# Antibody substitutions against a GIY-YIG domain-containing protein

The target is a GIY-YIG domain-containing protein: MEEKKETIQKNYTYILKCSDGTLYTGWTNDLTKRLKAHNDGRGARYTKTRRPVALAYYESFCSKEEAMRREYEIKHLTRKEKEKLIQNQKENPA

The starting antibody Fv, with each chain numbered sequentially, is: VH: EVQLVQSGAEVKKPGSSVKVSCKASGGSFKFYLISWVRQAPGQGLEWMGGIEPISGGTNYAQKFQGRVTITADESTSTAYMELSSLRSEDTAVYYCAREPIVKTGSSSNDYSWGQGTLVTVSS VL: NFMLTQPHSVSESPGKTVTISCTRSSGSIGDNDVYWYQQRPGSAPTTVIYRNSYRPSGVPDRFSGSIDSSSNSASLTISGLKTEDEADYYCQSDGNVPFTTVFGGGTKLTVL

Folding the sequences together gives this model.
């Protein structure tokens, strides 16, 4: 087993756009591995039948807990609200 | 600033294959969509296909389906386009281009074209 | 996916203003970001407008981009035309299918 010196582990909340036009929200500590798993049919039941899936949005966090909380928040947004996140996340202050 | 640097010009015979590389100098492909676009002499830009390196997802224009394969190597920040069963009408300049997956907060530095690779198919 | 249609050619005199249209065949022009590229003979394309209306650093402010929902089109406008603006211009949008993009057919701008 090989340990990295001063490894900074990032955690992600993400949105995928599926082949049928629907959106899928998830979290992960390894975005590359998770996205490849989705497109390989090993990601989630929802995305398996809706491949290919494209990364549409992500946010990064220092902690797993922050990413999971953000995933919960985003999952409970309307389709229109999620589309606003994808299109213009930094242009809506306060 | 990230430059997309493509492999050199190639002369190929009909029926053979060509593989063109596209390397991001000074950056990466990780959070970008990489597109391959060709231009035959005197013609417009023709999209061939694209790849999302972070997910491994690809899609191809119907015209090239079955003849084109697009891959990416994240460790070297290099994308590849391979076109098989070459014909004389495949003579063109082949470009790679990148755009960010997440558009919010992007700047012009996130959008770039490679210099182009001339592929000549002749007997 | 949809199609993007551009005029084959446009021409105008130095100092004048030209507008190049890019009309979308289905769905709304506002659904996907529009990009504009300039290509001079023998050169790779360069971006002159990204995300509908943003101008890259180094592109003169006489280049502007807009979209219009009523005509379902995007426009590249070049004011104060200079002879160096003579080039081919392409519009492009992200496609509706994952990992795809759609290009317009291109417009040859002649500055007379």

All structures and binding outcomes here are computed predictions, not measurements.

## 1. What do heavy-chain F31H and I101L do?

The variant is predicted to bind far more weakly than the starting design, which remains the reference. Originally, F31 rests against target L31 and Y58, and I101 against target L55. The variant cannot be placed reliably. Histidine's polarity or leucine's different branching may suit this hydrophobic patch poorly.

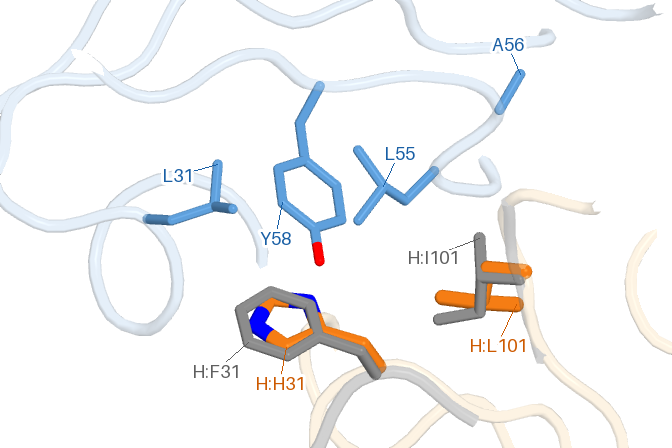
Heavy-chain F31H and I101L are overlaid on the earlier pose near target L31, L55 and Y58, with old side chains gray, new ones orange and target residues blue. Here and below, any dashes link polar atoms that lie close in one sampled model; only those that persist from model to model count as bonds in the text.

## 2. How do light-chain N96S and F99I fare?

This pair is predicted to bind more tightly and becomes the reference. N96 has no consistent partner, whereas S96 grazes target K17 and G21. F99 packs against target P52 and A54, while I99 only brushes A54. Elsewhere, heavy-chain S55 gains hydrogen bonds to target N39, and heavy-chain V102 meets target L55, so the benefit may be indirect.

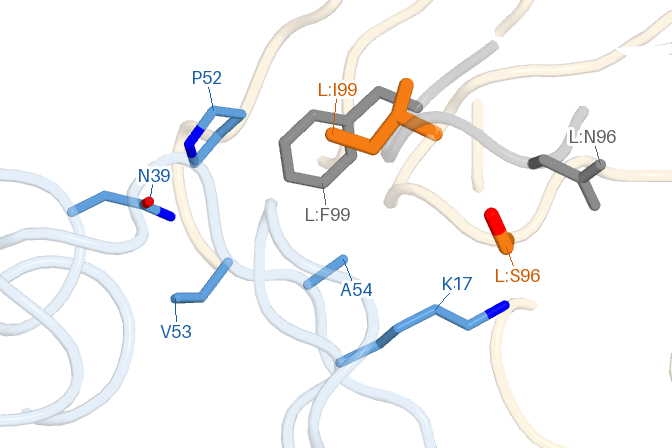
Light-chain N96S and F99I appear with target K17, N39, P52 and A54.

## 3. What follows from heavy-chain G27Y and T58I?

Predicted binding is much weaker, and the reference stands. G27 makes no lasting target contact, and T58 only skims target P52. With no dependable pose for the variant, these sparse contacts do not explain the loss.

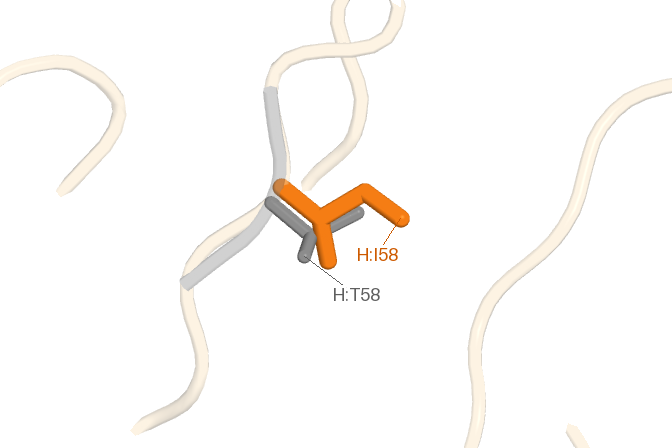
Heavy-chain T58I is shown with no target residue close enough to draw.

## 4. Does light-chain D94K matter?

It does: the variant is predicted to bind more tightly, and K94 joins the reference. Neither aspartate nor lysine touches the target consistently, so contacts offer no explanation. Replacing a negative charge with a positive one might alter the loop's shape or longer-range electrostatics.

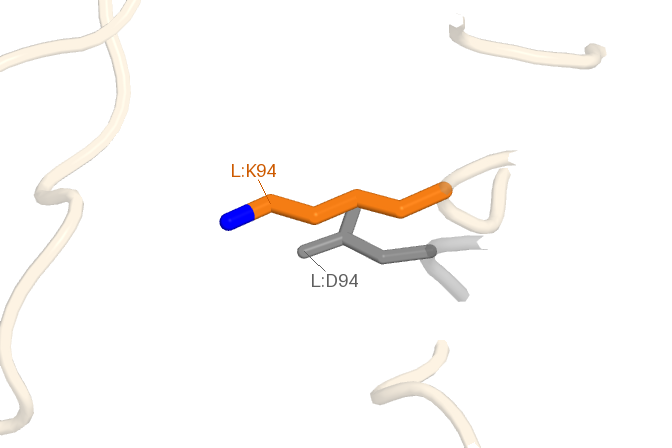
Light-chain D94K is shown with no target residue within drawing range.

## 5. What happens with light-chain N32Y and G95A?

The design is predicted to bind far more weakly, so neither substitution is kept. In the reference, N32 lightly touches target K17 and G95 has no regular target partner. The variant's placement is uncertain. Both substitutions add bulk, which might crowd the light-chain loops.

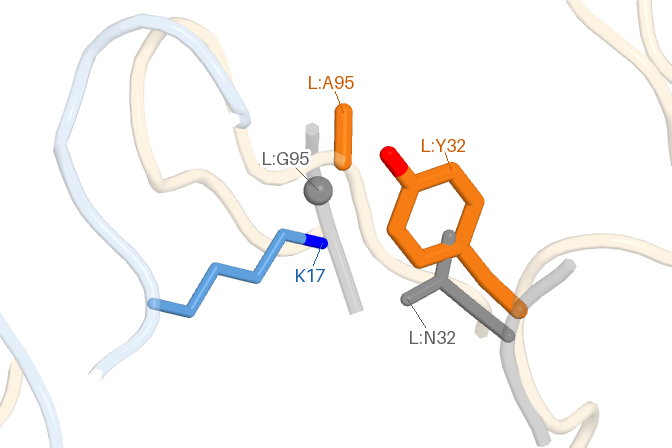
Light-chain N32Y and G95A are overlaid on the earlier pose beside target K17.

## 6. How do heavy-chain K30Q and E52W affect binding?

Much weaker binding is predicted, leaving the reference in place. K30 only grazes target T32, but E52 lies against target A54 and hydrogen-bonds to the backbone of target L55. No trustworthy pose emerges for the variant. Tryptophan cannot accept a hydrogen bond as glutamate does, making E52W the likelier cause, though it is not tested alone.

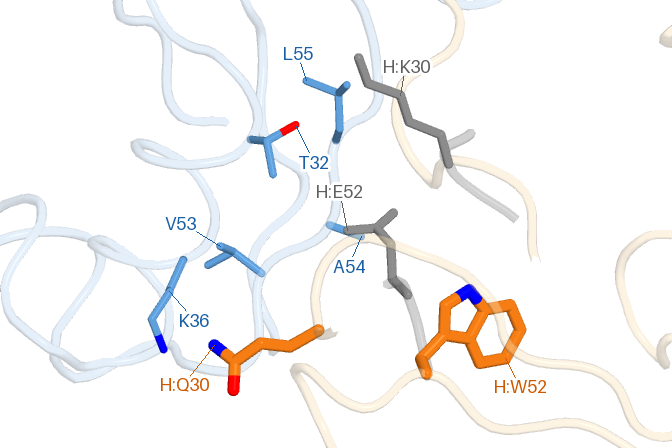
Heavy-chain K30Q and E52W appear with target T32, A54 and L55.

## 7. What comes of heavy-chain G56T and T104I?

The pair is predicted to bind far more weakly and is dropped. In the reference, G56 brushes target K36 and N39, while T104 has no persistent contact. The variant's contacts cannot be assigned. One possibility is that threonine distorts the loop beside heavy-chain S55, since it allows fewer backbone shapes than glycine.

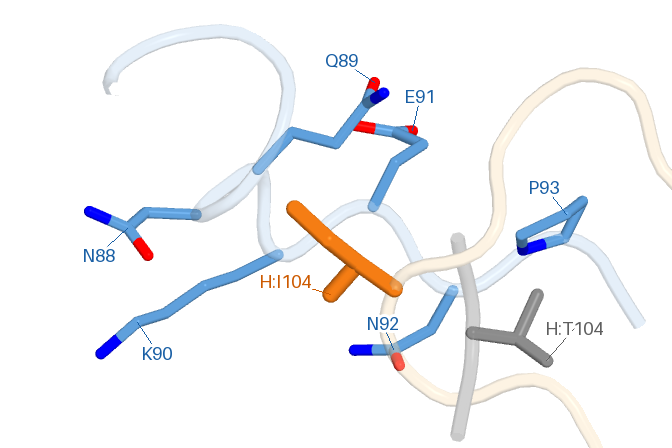
Heavy-chain T104I is overlaid on the earlier pose near target Q89, K90 and E91.

## 8. What is the effect of heavy-chain K103Y with light-chain G95D?

Predicted binding weakens sharply, and the reference is unchanged. K103 lies along target Q89, while G95 has no stable target contact; the variant yields no reliable pose. Steps 5 and 8 both replace light-chain G95, suggesting that its loop may need glycine, but each includes another substitution.

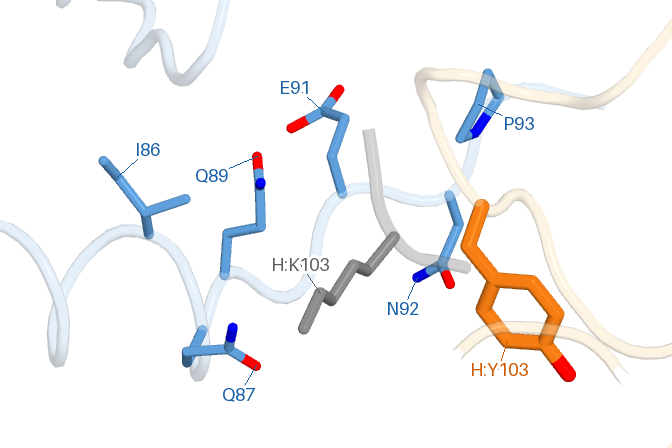
Heavy-chain K103Y is overlaid on the earlier pose near target Q87, Q89 and E91.

## 9. How does heavy-chain K103G fare with light-chain N32Y?

This combination is predicted to bind much more weakly and is set aside. K103 packs against target Q89 and N32 grazes target K17, but neither replacement holds a target contact, and the antibody adopts a different pose. Losing lysine's long side chain may loosen its loop, although N32Y, also present in step 5, could be responsible.

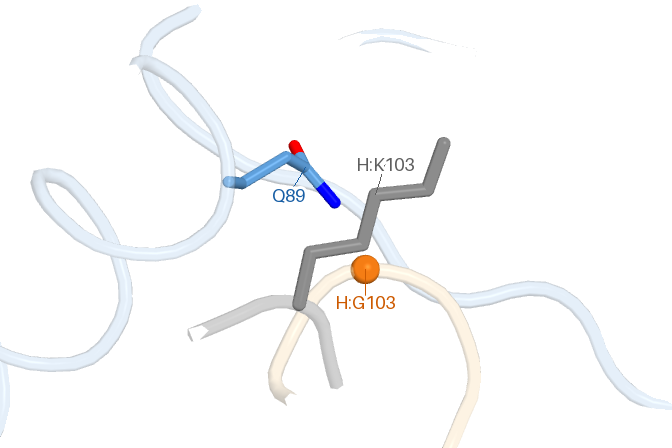
Heavy-chain K103G appears near target Q89, with the old binder overlaid on the new pose.

## 10. What do heavy-chain F31W and I54Y change?

They give far weaker predicted binding, so the reference stays. There, F31 contacts target L55 and Y58, and I54 sits against target helix residues L31, T32 and L35. The variant cannot be positioned with confidence. Larger aromatic side chains may overfill this region; with step 1, the result hints that a ring alone is insufficient at heavy-chain position 31.

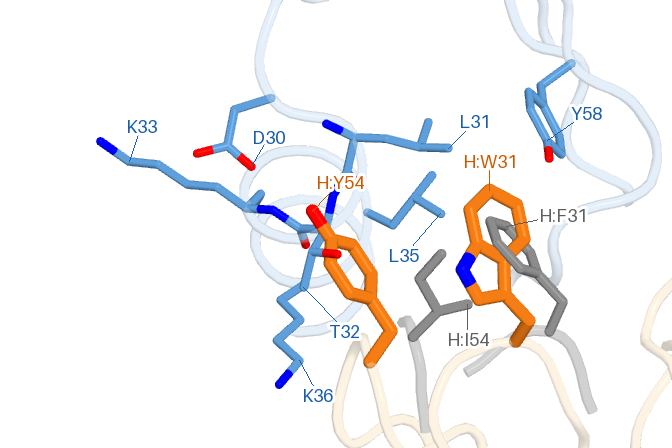
Heavy-chain F31W and I54Y are overlaid on the earlier pose near target L31, T32, L35 and Y58.

## 11. What results from heavy-chain V102F with light-chain I99F?

The variant is predicted to bind more tightly, and both substitutions enter the reference. V102 packs only against target Y58, whereas F102 also reaches target L55, A56 and Q89. Restoring light-chain F99 turns a glancing touch on target P52 and A54 into packing.

Heavy-chain I54 also gains target L55, and light-chain P98 trades target K17 for P52. The broad phenyl rings probably cover these surfaces better than the smaller side chains, though their contributions cannot be separated.

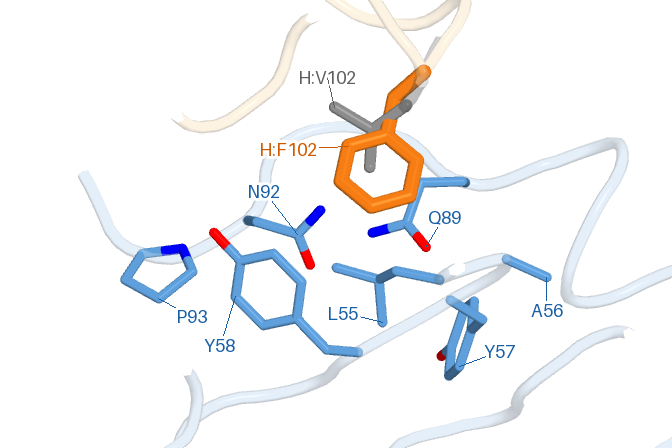
Heavy-chain V102F appears with target L55, A56, Y58 and Q89.

## 12. Where do heavy-chain I54L and light-chain F99P lead?

They lead to much weaker predicted binding, and neither is retained. I54 fits against target L31, T32, L35 and L55, while F99 covers target P52 and A54. The variant has no credible placement. Leucine's shifted branch may spoil the fit, or proline may do the damage by removing the aromatic ring and constraining the backbone.

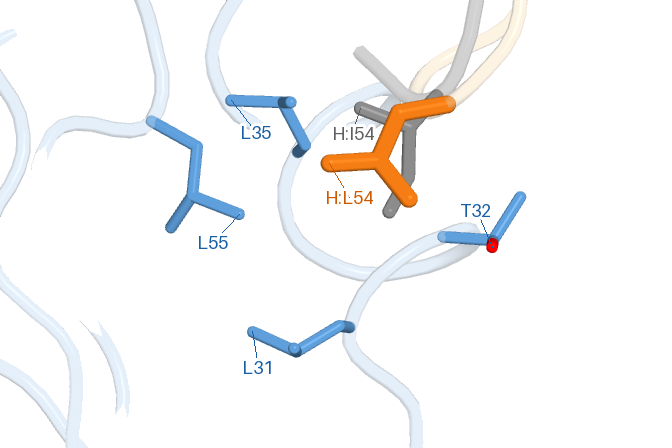
Heavy-chain I54L appears with target L31, T32, L35 and L55.

## 13. How do heavy-chain T104L and light-chain S96G compare with the reference?

The variant is predicted to bind far more weakly, so the reference holds. T104 now rests against target K90, and S96 skims target K17; the replacements' contacts are uncertain. As in step 7, a larger nonpolar residue may be a poor substitute for heavy-chain T104, but glycine could also make the light-chain loop too flexible.

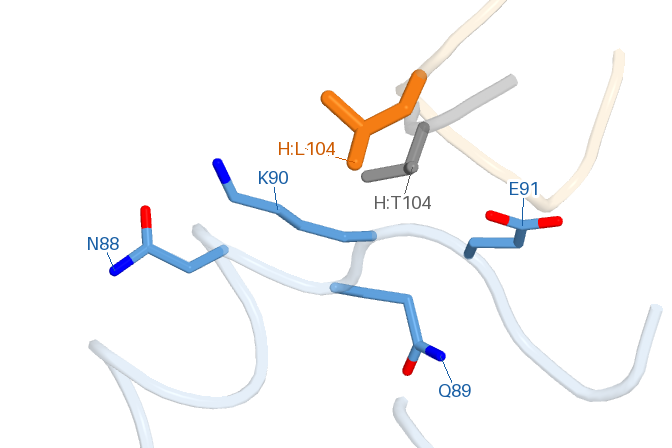
Heavy-chain T104L is overlaid on the earlier pose near target N88, Q89, K90 and E91.

## 14. What does light-chain V97Y do?

This variant is predicted to bind more weakly, and V97 stays. Valine just reaches target S19, whereas tyrosine packs against target S19 and P52. The added contact does not explain the loss, which might reflect strain or the cost of burying a hydroxyl group.

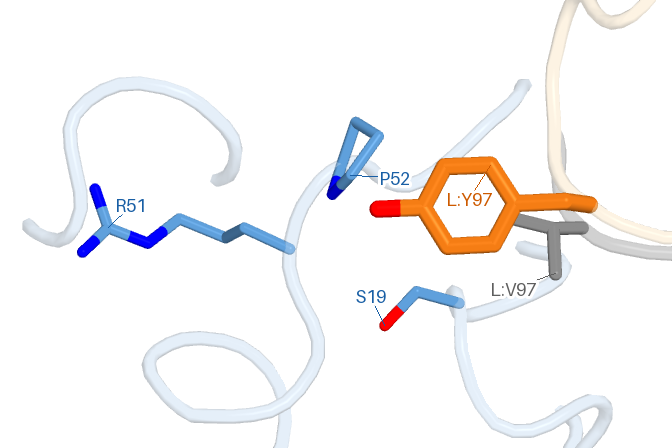
Light-chain V97Y appears with target S19, R51 and P52.

## 15. What happens with heavy-chain F102V and light-chain V97S?

Far weaker binding is predicted, and the reference is retained. V102 keeps target Y58 but gives up target L55, A56 and Q89. Heavy-chain I54 also loses target L55, and light-chain P98 loses target P52. S97 turns a faint touch on target S19 into a hydrogen bond to its backbone, apparently without compensating. The lost packing mirrors the gains of step 11, pointing to F102 without isolating it.

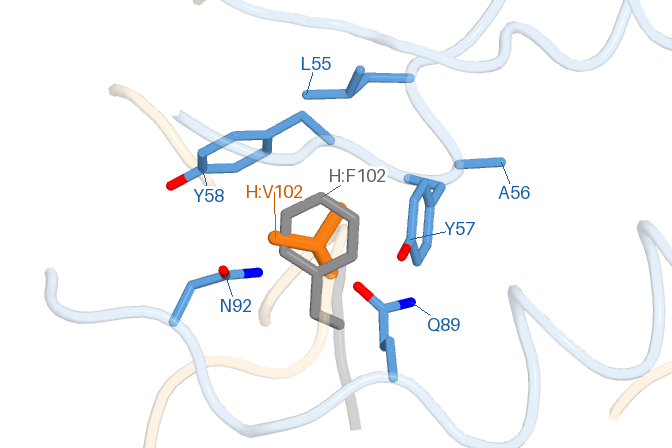
Heavy-chain F102V appears with target L55, A56, Y58 and Q89.

## What does this target want from a binder?

The best design overall comes from step 11 and is predicted to bind far more tightly than the start. It carries heavy-chain V102F and light-chain D94K and N96S, with light-chain F99 restored.

Its sequence is: VH: EVQLVQSGAEVKKPGSSVKVSCKASGGSFKFYLISWVRQAPGQGLEWMGGIEPISGGTNYAQKFQGRVTITADESTSTAYMELSSLRSEDTAVYYCAREPIFKTGSSSNDYSWGQGTLVTVSS VL: NFMLTQPHSVSESPGKTVTISCTRSSGSIGDNDVYWYQQRPGSAPTTVIYRNSYRPSGVPDRFSGSIDSSSNSASLTISGLKTEDEADYYCQSKGSVPFTTVFGGGTKLTVL

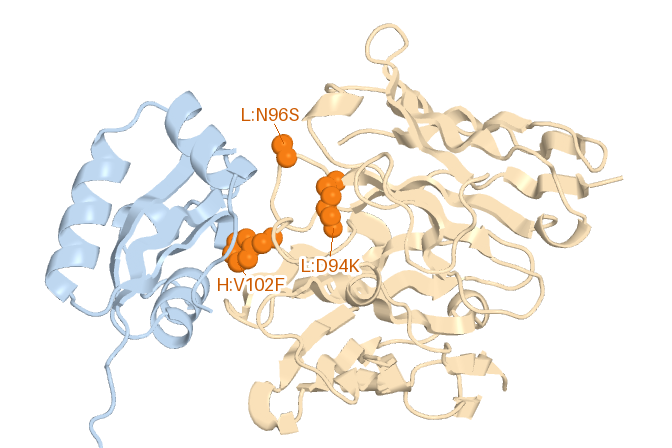
The final complex shows the target in pale blue, the binder in pale orange and side chains differing from the start as orange spheres.

The predictions favor hydrophobic cover around target L55 and Y58, supplied by heavy-chain F31, I101 and F102, with branched heavy-chain I54 against the neighboring helix. Light-chain P98 and F99 extend that cover over target P52 and A54.

Polar partners surround this core in the preferred model. Heavy-chain E52 hydrogen-bonds to the backbone of target L55, small heavy-chain S55 bonds to target N39, and heavy-chain framework residue E74 forms a salt bridge with target K36. Heavy-chain T104 rests against target K90. Lysine is favored over aspartate at light-chain position 94, despite lacking a steady contact.

The predictions argue against tyrosine at light-chain position 97. More tentatively, because the substitutions come in pairs, they discourage shrinking heavy-chain F102, putting bulkier rings at heavy-chain positions 31, 52 or 54, and replacing heavy-chain K103, heavy-chain T104 or light-chain G95.